# Minibinder design against the head-to-tail stopper

Target, a bacterial head-to-tail stopper: MTALPRALASIFANPIMARDATLFPGGAGTGTPLRVIARLPDDVTTFAGARVLSDTLVVDMLVSSAPNLAPGDRIDMDGSSYTVQGEPVRDTERLIWTAELVPA

Starting binder: SELDEEVIKLIEQFVSLRDWAGDIIKSRAKQAYREMKEGGIPDIVDIALEFAEFVRQAMSLFEEVKEEIIQEIEEALQ

Co-folded model of the target and the binder:
Amino acid sequence: MTALPRALASIFANPIMARDATLFPGGAGTGTPLRVIARLPDDVTTFAGARVLSDTLVVDMLVSSAPNLAPGDRIDMDGSSYTVQGEPVRDTERLIWTAELVPA
Amino acid sequence: SELDEEVIKLIEQFVSLRDWAGDIIKSRAKQAYREMKEGGIPDIVDIALEFAEFVRQAMSLFEEVKEEIIQEIEEALQ
């Protein structure tokens, strides 16, 4: 039972797998450190010839790092600000939030 | 039985991890492909090396978890 949470913590700590971000619950305050894995939505396999209306990112993060993640929270990373769009999705077995981000 | 439920949960955790691992590797591959299309030849080599290192790190970490889950299953079956 302890293998999966420990493995996920190691994955998000890995500098090759994840990157630094800052979480601002409700979009305000001083922010808290956050590790995220940023990925593209599955439906953006070709950008040439297609306008991606959703210049969205999909991010994964540990639930323990953002237990109250909610729509409207702000996440800053790579010098840009993003807002959580819609309800974040959690798979209990993965202990991971998956959230769509749009430019703030 | 409760033993069967415990083994089933461990198998489900492994499948969930495998699926998630596949998703992030696939997404990183798509990102690398897009960067290669936009870059020149020196960028292509750097992008490929960064992707290879990503895959190496991901596979190593997932293999460690796989072995731990298999060991837990074996212990549950004792």

All structures and binding outcomes here are computed predictions, with no measurements behind them.

## Helix 2 and the interface margins

Trial 1 changes K to E at binder position 37, in helix 1, where the lysine makes no lasting target contact. With the starting design as the baseline, predicted affinity stays about level. E37 is equally uninvolved, which probably explains why the charge reversal is tolerated.

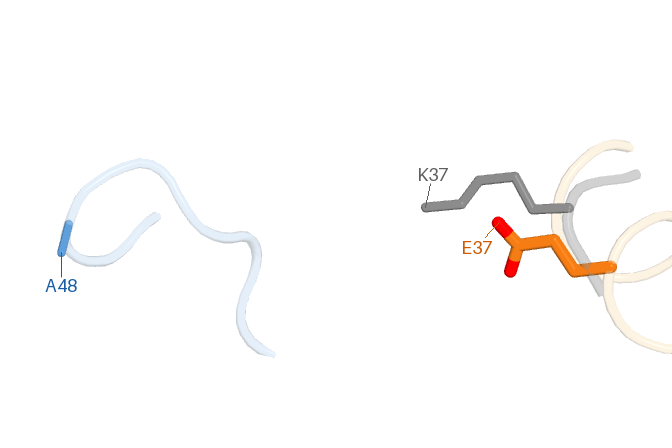
K to E at position 37 near target A48, with old side chains gray, new ones orange and target residues blue. Dashes in these pictures mark polar contacts in a single prediction; the description keeps to bonds found in a majority of the models.

Trial 2 changes F to D at position 54 and Q to A at position 57, in helix 2. F54 lies against target I16 and M17, while Q57 touches I16 and hydrogen-bonds to target N14. Relative to the running best, the variant reduces predicted binding. No reliable bound arrangement emerges. Placing a carboxylate beside nonpolar residues and removing a hydrogen-bonding amide could both contribute.

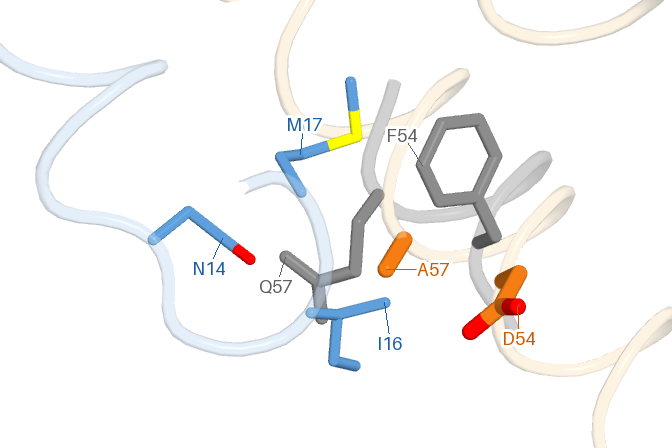
F to D at position 54 and Q to A at position 57, with target N14, I16 and M17.

Trial 3 changes V to R at position 65 and I to Q at position 69. V65 rests on target A7, and I69 grazes target A3. In short, the prediction is much worse. The binder has no dependable placement, perhaps because polar side chains suit these alanines poorly and arginine brings positive charge near target R6.

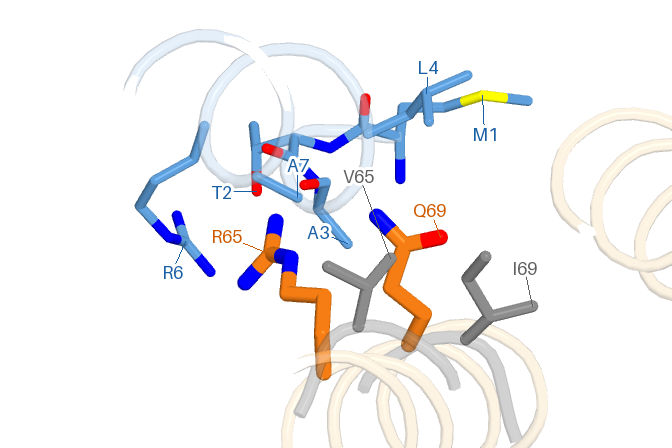
V to R at position 65 and I to Q at position 69, overlaid on the earlier pose near target A3, R6 and A7.

Trial 4 changes E to Y at position 12 and E to F at position 53. Binder E12 sits near the like charge of target E93, and binder E53 leans on target I16. The pair seems to leave predicted affinity about where it was. Y12 makes no stable contact, and F53 keeps I16. Binder F62 and V65 reach target M17 and I11, but binder L17, Q57 and L61 lose their interactions with target L4, N14 and I11, respectively. Gains and losses may cancel.

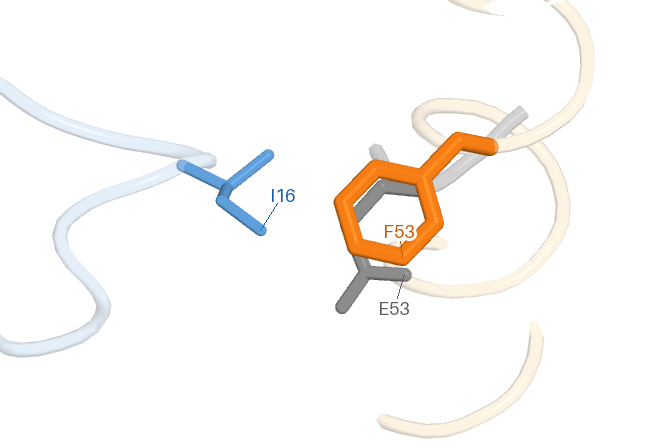
E to F at position 53, with target I16.

Trial 5 changes R to H at position 34 and F to E at position 62. R34 lies along target L40, while F62 has no consistent target contact. Once both changes are made, the predicted interaction is severely undermined. The complex cannot be modelled with confidence. Histidine may fall short of L40, or losing the phenylalanine may disturb the binder's own packing.

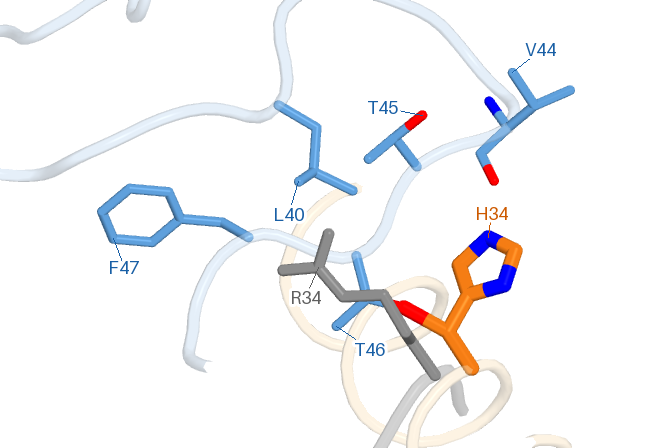
R to H at position 34, with target L40 and V44 through F47.

## Helix 1

Trial 6 changes K to I at position 9, where the lysine does not regularly meet the target. Against the running best, predicted affinity holds near baseline. I9 finds no partner either, so the added hydrophobic surface apparently goes unused.

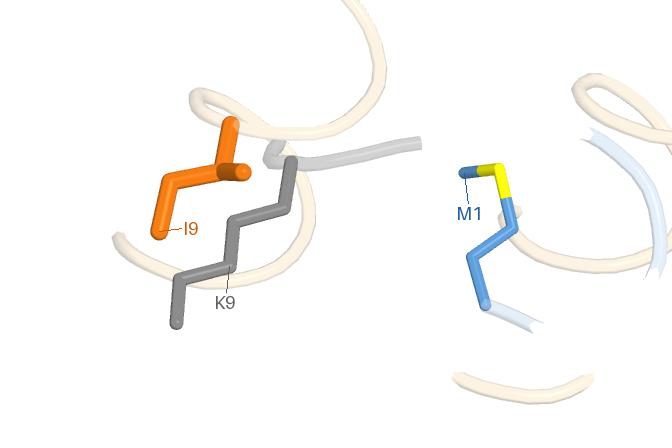
K to I at position 9, with target M1.

Trial 7 changes W to R at position 20. The tryptophan nestles among target L8, I11, F12, I37, D60 and I96, and hydrogen-bonds to D60. The variant sharply reduces predicted binding. No convincing docked structure remains. Arginine could in principle pair with D60, but it probably cannot replace a broad aromatic ring in this mostly nonpolar pocket.

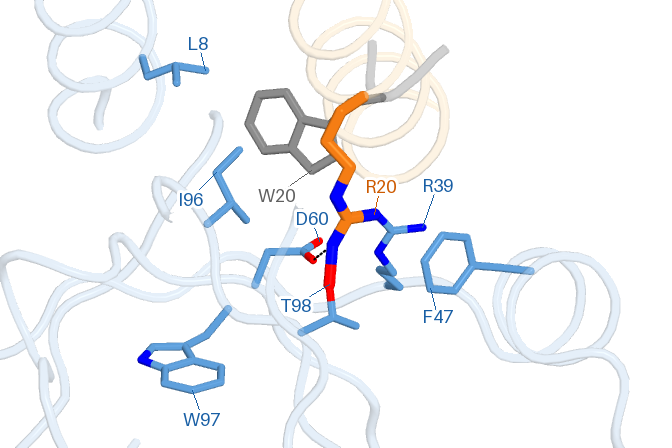
W to R at position 20, with target residues including L8, D60 and I96.

Trial 8 changes S to Q at position 27. The serine sits against target R39 and hydrogen-bonds to the backbone of target L40. In a word, the prediction is worse. The binder's placement becomes uncertain. A short hydroxyl side chain suits a close approach to backbone, and glutamine is probably too long to preserve that geometry.

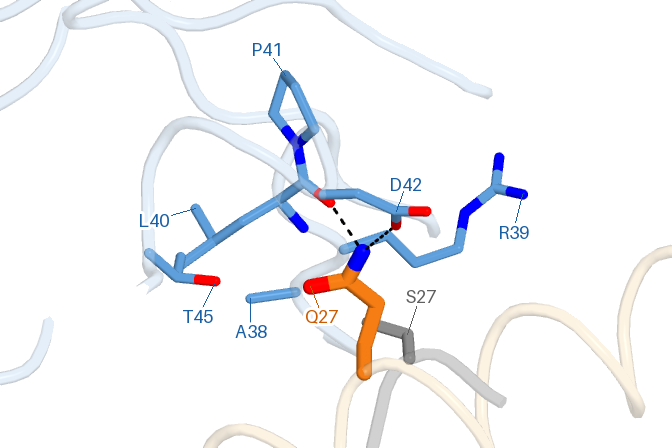
S to Q at position 27, with target A38 through D42.

## Where both helices meet the target

Trial 9 changes S to N at position 16 and A to M at position 58. S16 brushes target E93, and A58 touches target M17. It would seem that the pair leaves predicted affinity higher, and it becomes the running best. M58 reaches target I11 as well as M17, while N16 only skims target T92 and E93. Binder I24 adds contact with target R39, and binder W20 loses its hydrogen bond to D60. Methionine plausibly fills nonpolar space that alanine leaves empty, though neither change is tested alone.

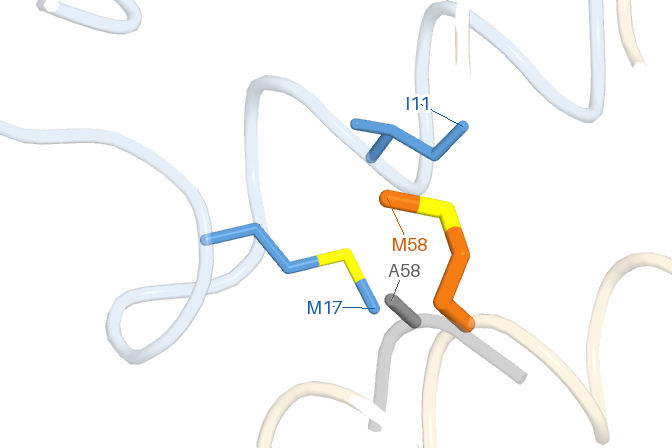
A to M at position 58, with target I11 and M17.

Trial 10 changes L to M at position 10 and E to D at position 72. L10 rests on target M1, and E72 lightly touches target M1 and T2. With both made, the predicted interaction is roughly preserved. M10 loses the contact and D72 only grazes M1, suggesting that the tip of the target chain contributes little.

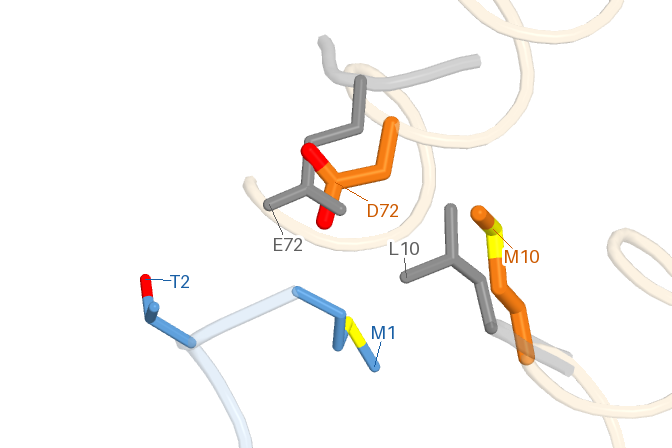
L to M at position 10 and E to D at position 72, with target M1 and T2.

Trial 11 changes I to W at position 24 and E to Y at position 53. I24 fits against target I37 and R39, and binder E53 against target I16. Compared with the running best, the pair greatly lowers predicted affinity. No trustworthy binding mode appears. Since position 53 accepts an aromatic ring in trial 4, crowding by W24 is the likelier, though unproven, cause.

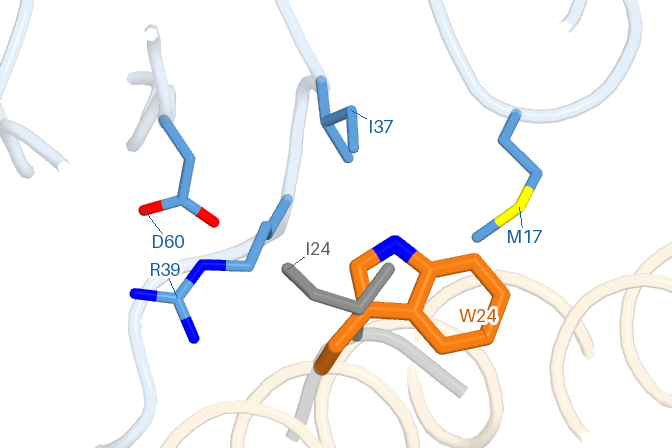
I to W at position 24, with target M17, I37, R39 and D60.

Trial 12 changes L to I at position 61, where the leucine now contacts target S10, I11 and M17. This variant improves predicted binding and becomes the running best. I61 keeps those partners and adds target A7. The two side chains are the same size, so branching closer to the backbone probably fits this surface better.

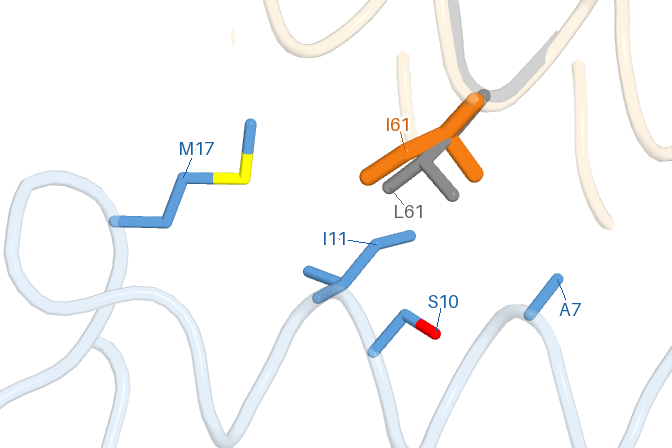
L to I at position 61, with target A7, S10, I11 and M17.

Trial 13 changes Q to S at position 13 and I to V at position 61. Q13 touches target M1 and L4, and I61 spans target A7, S10, I11 and M17. Summed up in a word, the prediction is neutral. The smaller V61 retains only A7 and I11, while S13 keeps L4 and hydrogen-bonds to target E93. Binder N16 and W20 gain hydrogen bonds to target T92 and D60, respectively. These polar gains may offset the lost packing.

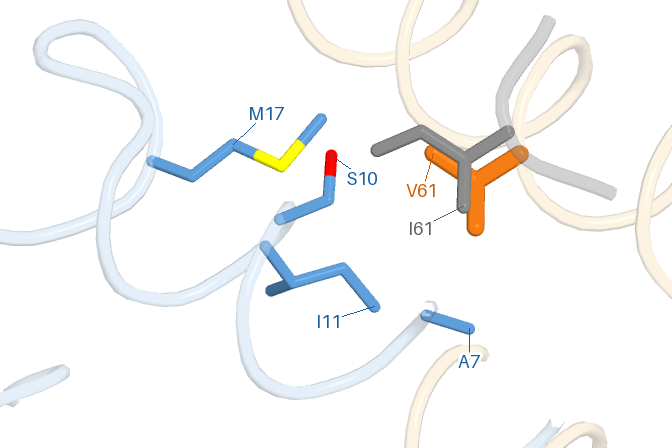
I to V at position 61, with target A7, S10, I11 and M17.

Trial 14 changes S to Q at position 60, a helix 2 site without persistent target contact. Predicted affinity appears to stay where it was. Q60 also stays clear of the target, which likely explains the indifference.

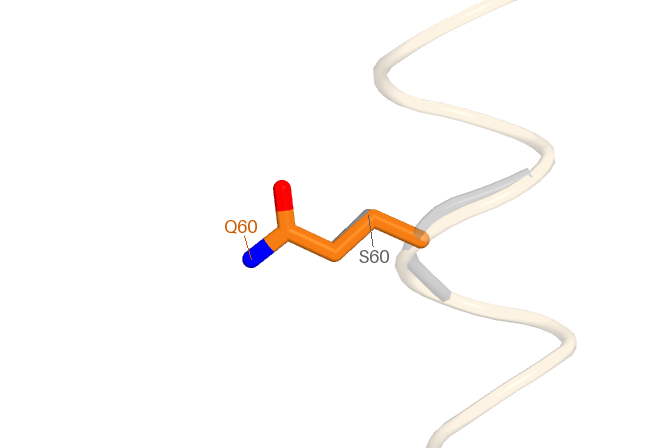
S to Q at position 60, with no target residue close enough to draw.

## Around the target's N-terminal helix and the I16 loop

Trial 15 changes Q to E at position 13 and V to F at position 65. Q13 meets target M1 and L4, and V65 meets target A7. Once the pair is in place, the predicted interaction is strengthened, giving a new running best. F65 covers target A3, L4 and A7, binder I69 settles on A3, and binder W20 regains its hydrogen bond to D60. E13 keeps L4 but approaches the like charge of target E93. The ring's wider nonpolar coverage is thus the more plausible benefit, although it is not isolated.

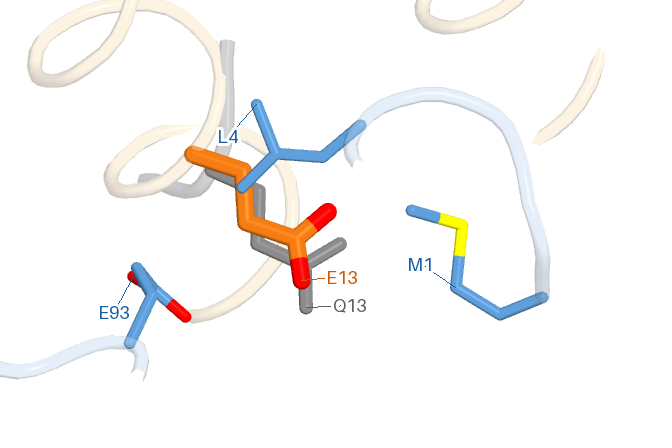
Q to E at position 13, with target M1, L4 and E93.

Trial 16 changes E to M at position 53 and F to A at position 54. Both original residues touch target I16, and F54 also covers target M17. Taking the running best as the baseline, predicted affinity falls steeply. M53 makes no lasting contact, and A54 keeps only I16. Binder Q57 and I61 lose I16 and M17, respectively, and binder N16 loses a hydrogen bond to target E93. Together with trial 2, this suggests that the F54 ring supports the surrounding packing.

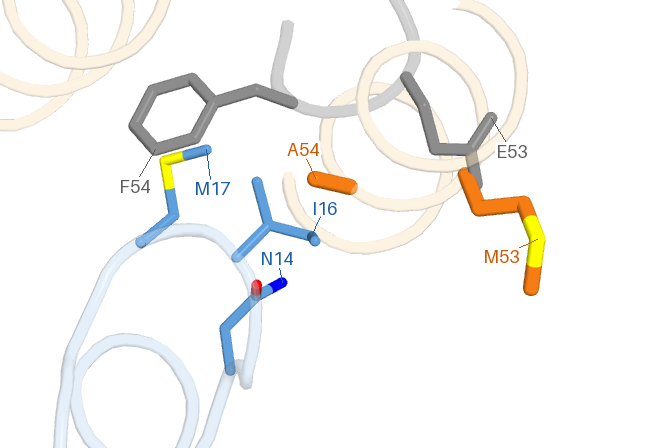
E to M at position 53 and F to A at position 54, with target N14, I16 and M17.

Trial 17 changes L to W at position 17 and K to V at position 26. L17 tucks against target L4 and L8, while K26 has no regular target partner. The variant greatly reduces predicted binding. Its position on the target is unresolved. Tryptophan may overfill the leucine's space, though valine, which favors helices less than lysine, could also contribute.

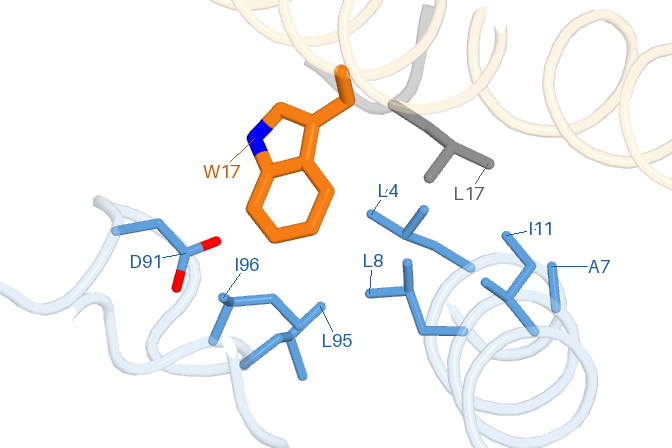
L to W at position 17, with target residues including L4, L8 and I11.

## The resulting design and the target's preferences

The overall best comes from trial 15 and carries E13, N16, M58, I61 and F65 as its changes. Its interface is confidently modelled, and it is predicted to bind far better than the starting design.

Best design: SELDEEVIKLIEEFVNLRDWAGDIIKSRAKQAYREMKEGGIPDIVDIALEFAEFVRQMMSIFEEFKEEIIQEIEEALQ

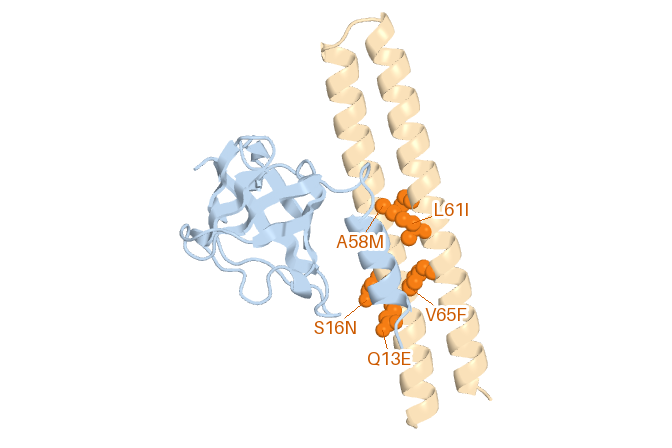
The whole complex, with the target pale blue, the binder pale orange and side chains that differ from the start as orange spheres.

On helix 1, the predictions favor W20 in the target's nonpolar pocket beside D60, flanked by medium-sized aliphatic residues: L17 on target L4 and L8, and I24 on target I37 and R39. Position 27 appears to need a small hydrogen-bonding side chain next to the target L40 backbone, while the long R34 lies along L40 itself.

On helix 2, they favor continuous hydrophobic coverage: F54 on target I16 and M17, M58 and I61 on target I11 and M17, and F65 across target A3, L4 and A7. Polar contacts line the edges, with binder Q57, N16, K30 and E68 pairing with target N14, E93, D42 and R6, respectively.

The predictions disfavor charge at binder positions 20, 54, 62 and 65, extra bulk at 17, 24 and 27, and a small residue at 54, although only positions 20 and 27 among these are tested singly. Positions 9, 37 and 60 tolerate the substitutions tried, with no predicted gain.